Mutating a minibinder against a putative transposase

The target is a putative transposase, or possibly one domain of it, from the methanotrophic gill symbiont of Bathymodiolus platifrons.

Target sequence: MDNKPKLPRHHVARQKLCLRATTDYWVNAMDGQPFMVINKAVDPGMIKVIENDILPQLEKRLPTFVNAEELKSDPLLHRFTLVCDRESYSPPFFKRMKAQRVACLTYHKYPGENWPEEEFLPYAVTLSSGEQTQLNLAERGHCLSNGLWVREIRKLSQKGHQTSIIGTDYRSEMIPLAVAMFAR

Starting binder: MKPKEAKKKIDELLEKFGISQSLFDLDLEEDDEVEIEKDEPPNAYTIRVYKKGKLRQRAIIYEP

This is the structural model for those sequences.
């Protein structure tokens, strides 16, 4: 059977940006509603699409959520967070986004050694469906190769596997960030 | 350290770094034991809250 992935017109991702096909970039709000789609005849890569297409459109469409005085008083406060479900790990990209007061959140594909399991605490979470479940989570600061400190959050599965996310959203609560990436 | 002492130190850090206290919430109980550690290199302070020797809560203050 030849069921290669087709270009999706719509991703229902519960609180994150989802990309399924290389020619369509779907941008969804945190509640999963489609916000925009950007189609490319030649896929230039996720980071270029974010910087050249998605961000300019967001600047036109998004209301101001955080006023200028709040941003001045706290250099680690960001205007909003881009949640990416593909690897978008790039220390230079994170710095460029941070300079524009935009936070990023992505998977840490090769996180290295497991953290001690005693660092993980159970947290009750509510999924978008209303279902309640539990995540075992831990957090550490982590310094990237270019000297940028990022927030690293890990989930510990029942089988002992650790999944790691990193990002530059320092002021959001850990649980909403973890739900955006780990809970489906 | 005791919860009152810990709260004082945490409030001092938040003020020093210009972080709004409304963005930081830590639920301390009278019988908690609190540990504040400055991470290496010093870009964060990790706060650990223990009850009867068992870790109950953790928070991190990221340094600008």
């Amino acid at each position: 059977m030849d069921n290669k992935p087709k270009l999706p017109r719509h991703h229902v991702a519960r609180q994150k940006l989802c990309l399924r096909a290389t020619t369509d970039y779907w941008v969804n709000a945190m509640d999963g509603q489609p916000f925009m789609v950007i189609n490319k005849a030649v896929d230039p890569g996720m980071i270029k699409v974010i910087e050249n297409d998605i961000l300019p459109q967001l600047e036109k469409r998004l209301p101001t959520f955080v006023n200028a005085e709040e941003l001045k008083s706290d250099p680690l406060l960001h205007r909003f967070t881009l949640v990416c479900d593909r690897e978008s790990y790039s220390p230079p990209f994170f710095k460029r986004m941070k300079a524009q007061r935009v936070a990023c959140l992505t998977y840490h594909k090769y996180p290295g050694e497991n953290w001690p399991e005693e660092e993980f605490l159970p947290y009750a979470v509510t999924l978008s469906s209303g279902e309640q479940t539990q995540l075992n989570l831990a957090e550490r600061g982590h310094c990237l190769s270019n000297g940028l400190w990022v927030r690293e959050i890990r989930k510990l599965s029942q089988k002992g596997h650790q999944t790691s996310i990193i990002g530059t959203d320092y002021r959001s609560e850990m649980i909403p960030l973890a739900v955006a990436m780990f809970a489906r | 350290m005791k919860p009152k002492e810990a709260k004082k130190k945490i409030d001092e850090l938040l003020e020093k770094f210009g972080i709004s206290q409304s963005l930081f919430d830590l639920d301390l109980e009278e019988d908690d034991e609190v540990e504040i550690e400055k991470d290496e290199p010093p870009n964060a302070y990790t706060i650990r809250v223990y009850k009867k020797g068992k870790l109950r809560q953790r928070a991190i203050i990221y340094e600008p």

Every structure and binding effect described here is a computational prediction, not a measurement.

Step 1. Would a binder carrying p.Asn43Gln and p.Tyr62Ala bind better or worse than the incumbent, the best design so far? Prediction: far worse. In the starting binder, loop residue Asn43 hydrogen-bonds to target Trp149. Tyr62, on the third strand, hydrogen-bonds to target Glu139 and rests against Arg151 and Tyr170. The variant finds no reliable pose. Losing the tyrosine ring is a plausible cause, but neither mutation is tested alone.

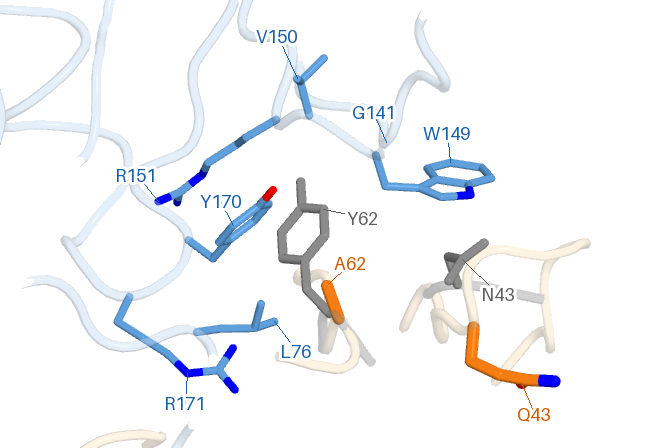
Mutations p.Asn43Gln and p.Tyr62Ala, overlaid on the earlier pose near target Trp149, Arg151 and Tyr170, with old side chains gray, new ones orange and target residues blue. Here and below, any dashes link polar atoms that lie close in one sampled model; the text counts only contacts that most of the models share.

Step 2. Does binding get worse or better with p.Ile60Val? Prediction: much worse, most likely. Ile60, on the third strand, lies against target Glu139 and Arg140. Valine is only one carbon smaller, yet the model can no longer place the binder with confidence. The fit here may depend on isoleucine's extra reach.

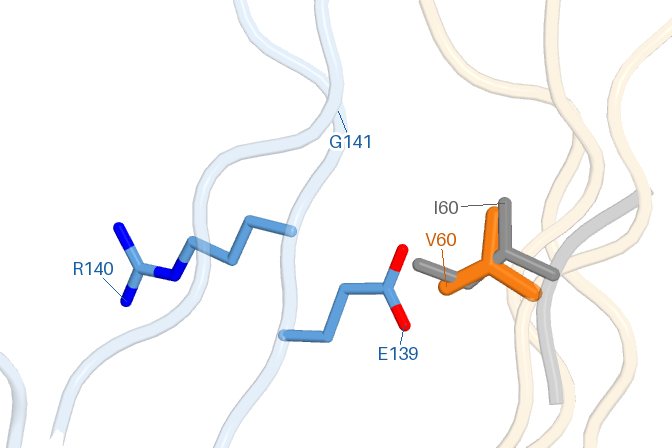
Mutation p.Ile60Val beside target Glu139, Arg140 and Gly141.

Step 3. How does p.Phe17Ala alter the way the binder recognises the target? Prediction: recognition improves. Phe17, in the first helix, only grazes target Ser73, and alanine only grazes Asp74 and Arg171. Elsewhere, binder Pro64 gains contact with target Leu76, but these small changes do not clearly explain the result. This variant becomes the incumbent.

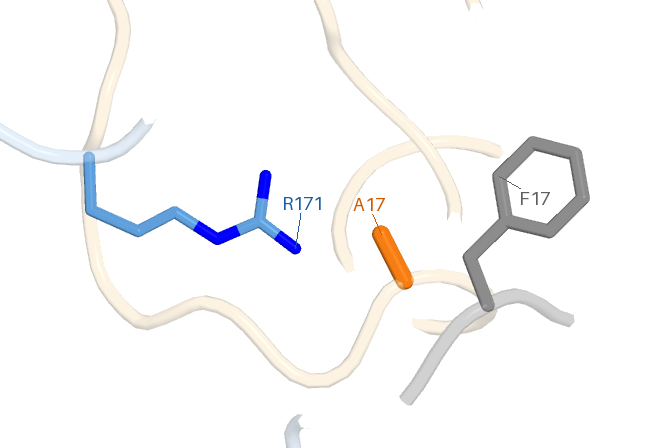
Mutation p.Phe17Ala near target Arg171.

Step 4. Is the binder worse after p.Ala17Tyr and p.Glu63Val? Prediction: no, it binds better. Tyr17 skims target Ser73, Asp74 and Pro75, while loop position 63 brushes target Leu76 both before and after. Elsewhere, the backbone of binder Gly18 gains a hydrogen bond to target Ser73, and binder Leu23 meets target Arg171, although binder Arg58 loses a bond to the target's Glu139 backbone. The benefit may be indirect, and neither mutation can claim it alone. Both carry forward.

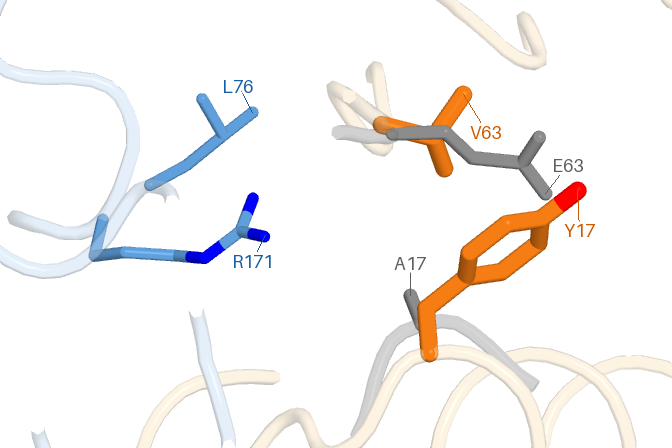
Mutations p.Ala17Tyr and p.Glu63Val, with target Leu76 and Arg171.

Step 5. What does p.Arg58Tyr do to the strength of the complex? Prediction: it weakens it. Arg58, on the third strand, hydrogen-bonds to the backbone of target Glu119 and leans on Ala138. Tyrosine keeps both interactions, adds a bond to the target's Glu139 backbone, and touches Leu121. The contacts therefore do not explain the decline; perhaps a positive charge suits this glutamate-rich patch. Arg58 stays.

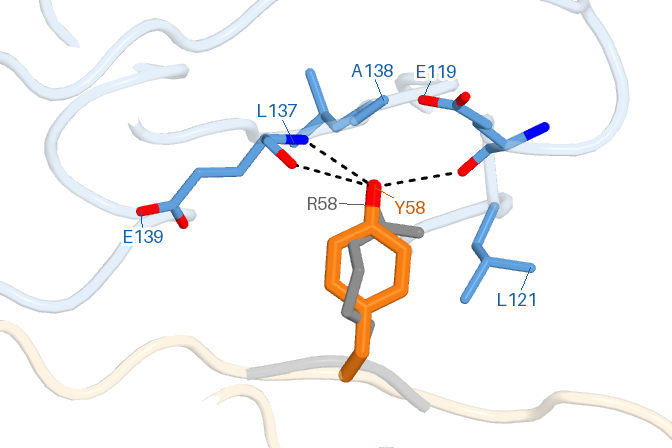
Mutation p.Arg58Tyr among target Glu119, Leu121, Ala138 and Glu139.

Step 6. Does p.Asn43Met hurt binding to the target? Prediction: no, it is essentially neutral. Methionine gives up the asparagine's hydrogen bond to target Trp149 but still lies against that residue. Either the bond contributes little or the nonpolar contact makes up for it. The incumbent keeps Asn43.

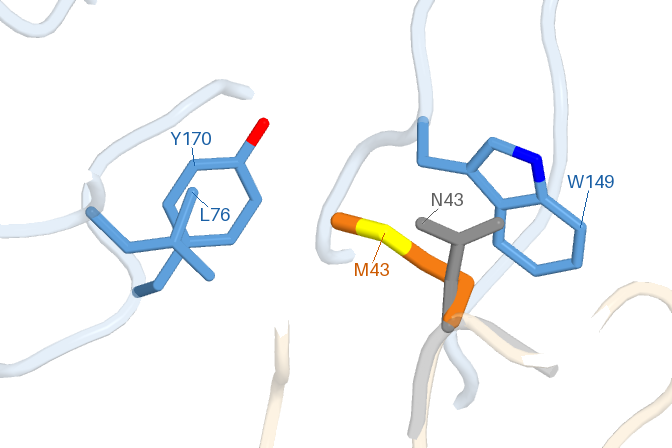
Mutation p.Asn43Met near target Leu76, Trp149 and Tyr170.

Step 7. Would the variant with p.Asp25Lys and p.Asp27Glu bind better or worse than the incumbent? Prediction: better. Neither loop aspartate has a lasting contact with the target. Lys25 forms a salt bridge with target Glu173, while Glu27 still makes no stable contact. Pairing opposite charges is the likeliest explanation, although the two mutations are not separated here. Both join the incumbent.

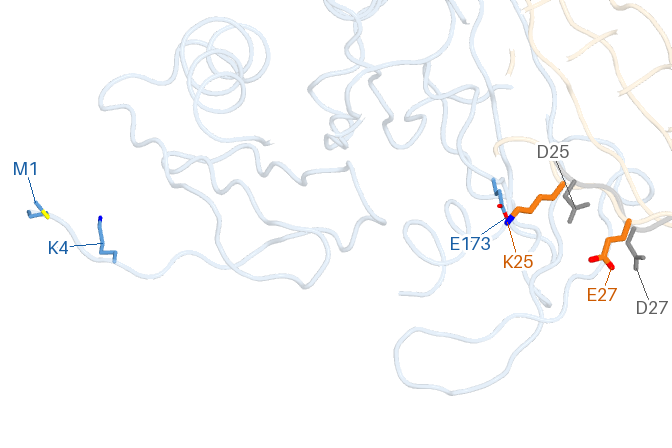
Mutations p.Asp25Lys and p.Asp27Glu, with target Met1, Lys4 and Glu173.

Step 8. Is binding better or worse with p.Ile19Pro and p.Ser20Asn? Prediction: most likely far worse. Loop residue Ile19 rests on target Arg171, whereas proline holds no consistent contact. Asn20 merely brushes that arginine, where serine had no regular partner. The pose shifts: binder Leu55 gains contact with target Glu119, but binder Gly18 loses its bond to target Ser73. The loop seems to be displaced, and the pair is dropped.

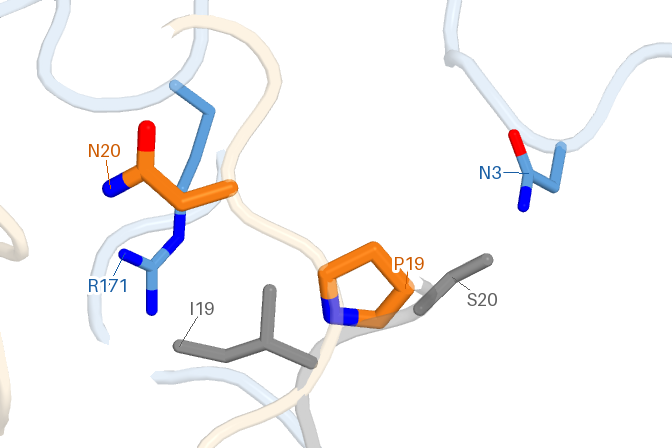
Mutations p.Ile19Pro and p.Ser20Asn near target Asn3 and Arg171, with the old binder overlaid on the new pose.

Step 9. How does p.Ile19Pro alone affect recognition? Prediction: recognition worsens sharply. Proline hardly reaches target Arg171, binder Leu23 leaves that residue, and the Gly18 bond to target Ser73 again disappears. Binder Arg58 gains a bond to the target's Leu137 backbone, apparently too little to compensate. Proline is thus enough for a large predicted loss, perhaps because its ring constrains the loop's backbone. Ile19 stays.

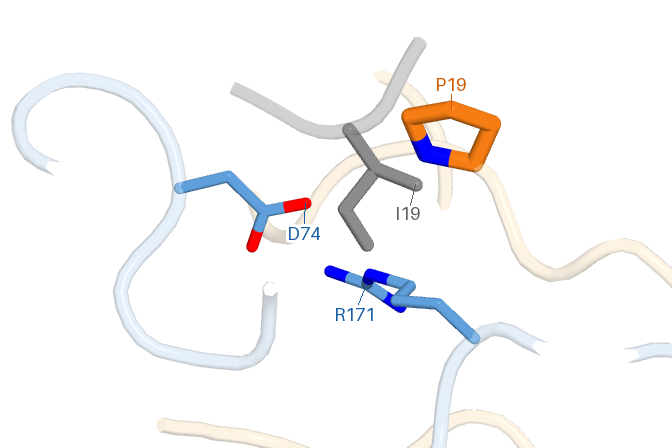
Mutation p.Ile19Pro near target Asp74 and Arg171.

Step 10. Is this a worse binder than the incumbent after p.Pro41Asn? Prediction: no, it binds better. Like the loop proline it replaces, asparagine sits against target Trp149, but its amide can also hydrogen-bond, and the residue now bonds to target Tyr170. The pose shifts, bringing binder Glu40, Asn43 and Leu55 against target Trp149, Tyr170 and Glu119, respectively. Binder Gly18 lets go of target Ser73, and Ile19 and Leu23 leave target Arg171. The closer hold on the two aromatic residues seems to outweigh those losses. Asn41 carries forward.

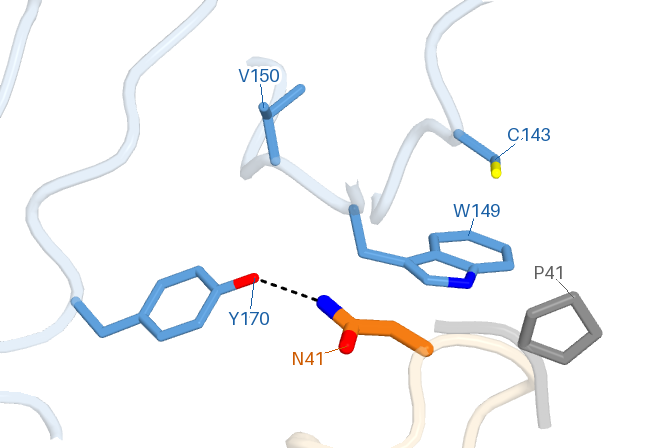
Mutation p.Pro41Asn beside target Trp149, Val150 and Tyr170.

Step 11. What do p.Ser22Val and p.Leu55Asn do to the strength of the complex? Prediction: they weaken it greatly. Loop residue Ser22 brushes the target's first three residues, and valine keeps no regular contact. Leu55, on the third strand, nestles against target Glu119 and Leu121, whereas polar asparagine only grazes Leu121. The pose shifts, returning binder Leu23 to target Arg171. Lost hydrophobic contact at position 55 is the natural suspect, though it is not isolated. The incumbent stands.

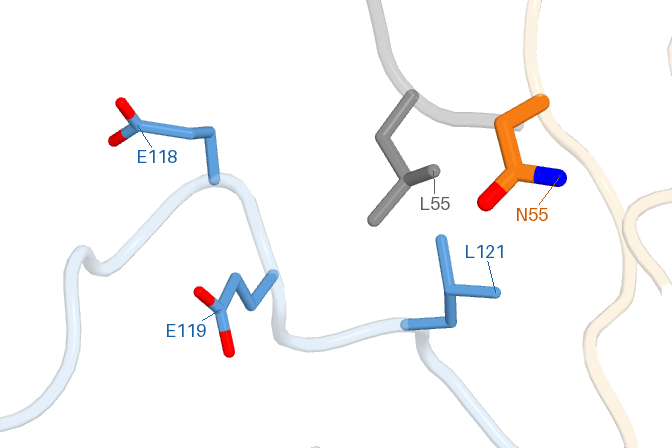
Mutation p.Leu55Asn near target Glu118, Glu119 and Leu121.

Step 12. Does binding suffer with p.Glu40Val? Prediction: yes, it suffers. Both glutamate and valine lie against target Trp149, so the contacts offer no clear reason. A short, branched side chain may suit this loop less well than a long, flexible, charged one. Glu40 stays.

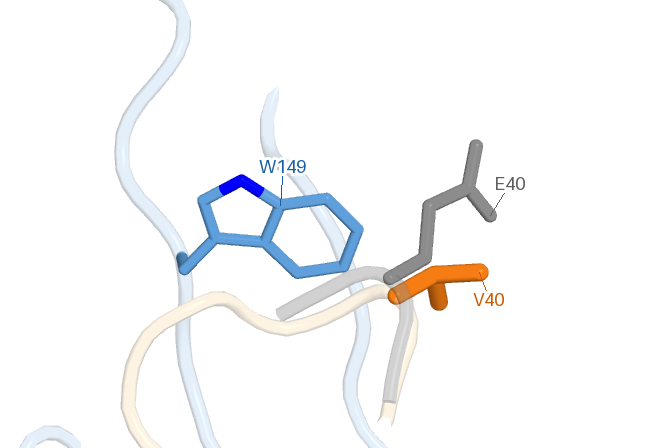
Mutation p.Glu40Val beside target Trp149.

Step 13. Would p.Lys25Glu with p.Pro64Ser bind better or worse than the incumbent? Prediction: worse. By now Lys25 has no persistent target contact, and glutamate there brushes the like-charged target Glu173. The binder's terminal Pro64 rests on target Pro75, whereas serine only skims Leu76. The pose shifts, restoring the contacts of binder Gly18, Ile19 and Leu23 but undoing the gains of Glu40, Asn41 and Asn43 at target Trp149 and Tyr170. Charge repulsion, the missing proline ring or both could be responsible. Neither mutation is kept.

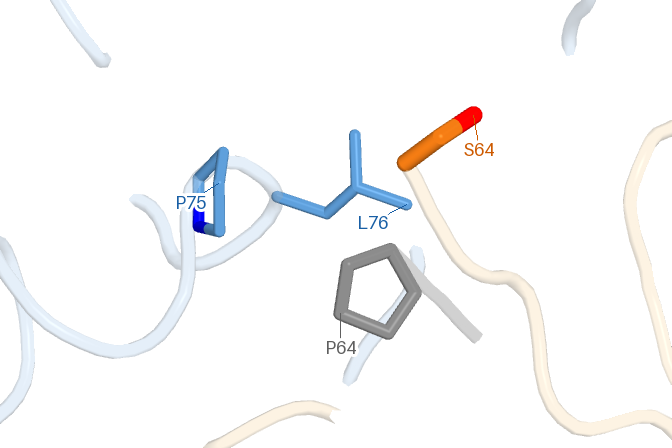
Mutation p.Pro64Ser near target Pro75 and Leu76.

Step 14. With p.Asn43Tyr, does the binder's hold on the target tighten or loosen? Prediction: it loosens, most likely. Asn43 now lies against target Tyr170. Tyrosine keeps that contact and reaches target Leu76, while binder Tyr62 gains a hydrogen bond to target Arg151. These additions do not account for a decline. Since methionine was tolerated in the earlier pose, a rigid, bulky ring may be the difficulty. Asn43 remains.

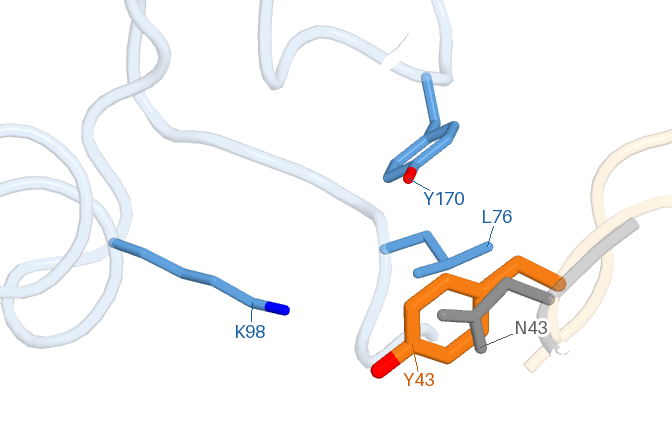
Mutation p.Asn43Tyr among target Leu76, Lys98 and Tyr170.

Step 15. How do p.Arg58Trp and p.Tyr62Ile change recognition? Prediction: it becomes far worse. In the incumbent, Arg58 bonds to the backbones of target Glu119 and Leu137, while Tyr62 engages target Glu139, Arg151, Tyr170 and Arg171. The variant docks differently: Trp58 meets target Phe35, Arg61 and Leu62, and Ile62 pairs its backbone with target Val37 and Asn39 while touching Ile38 and Gln57. Removing two hydrogen-bonding anchors together probably costs the original site, though their shares are unknown. Both mutations are discarded.

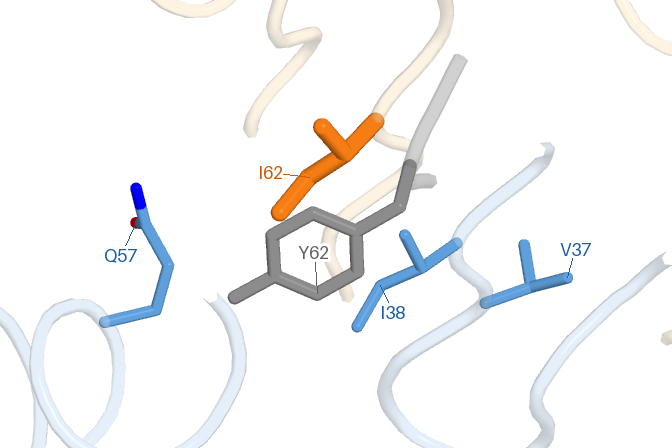
Mutation p.Tyr62Ile near target Val37, Ile38 and Gln57, with the old binder overlaid on the new pose.

The best design overall comes from step 10 and carries p.Phe17Tyr, p.Asp25Lys, p.Asp27Glu, p.Pro41Asn and p.Glu63Val. It is predicted to bind far better than the starting binder, with a confidently modelled interface.

Final binder: MKPKEAKKKIDELLEKYGISQSLFKLELEEDDEVEIEKDENPNAYTIRVYKKGKLRQRAIIYVP

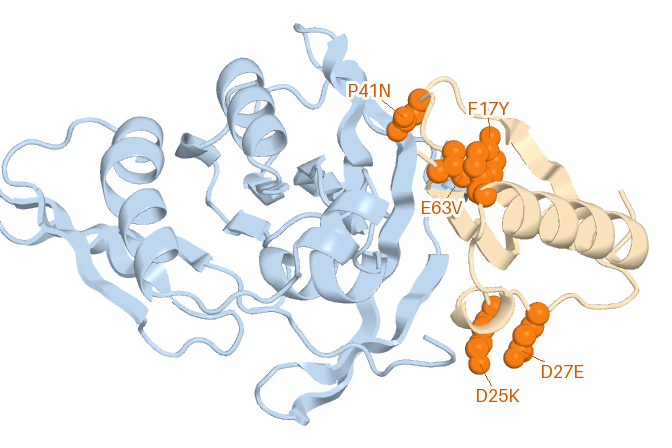
The whole final complex, with the target pale blue, the binder pale orange and side chains that differ from the start as orange spheres.

What, then, does this target want? On the binder's third strand, the predictions favor hydrophobic Leu55 against target Leu121, a positively charged Arg58 bonding to target backbone, full-length Ile60 against target Glu139, and Tyr62, with a ring for target Arg151 and Tyr170 and a hydroxyl suited to Glu139. In the loop of binder residues 40 to 43, they favor Glu40, Asn41 and Pro42 around target Trp149, a hydrogen bond from Asn41 to target Tyr170, and a non-aromatic residue at 43. They also lean toward keeping binder Lys25 and Pro64, although the evidence for these, as for Leu55 and Tyr62, comes from paired mutations.

The predictions argue against proline at binder position 19, valine at 40 or 60, and aromatic residues at 43 or 58. They also warn that additional contacts need not mean a better design.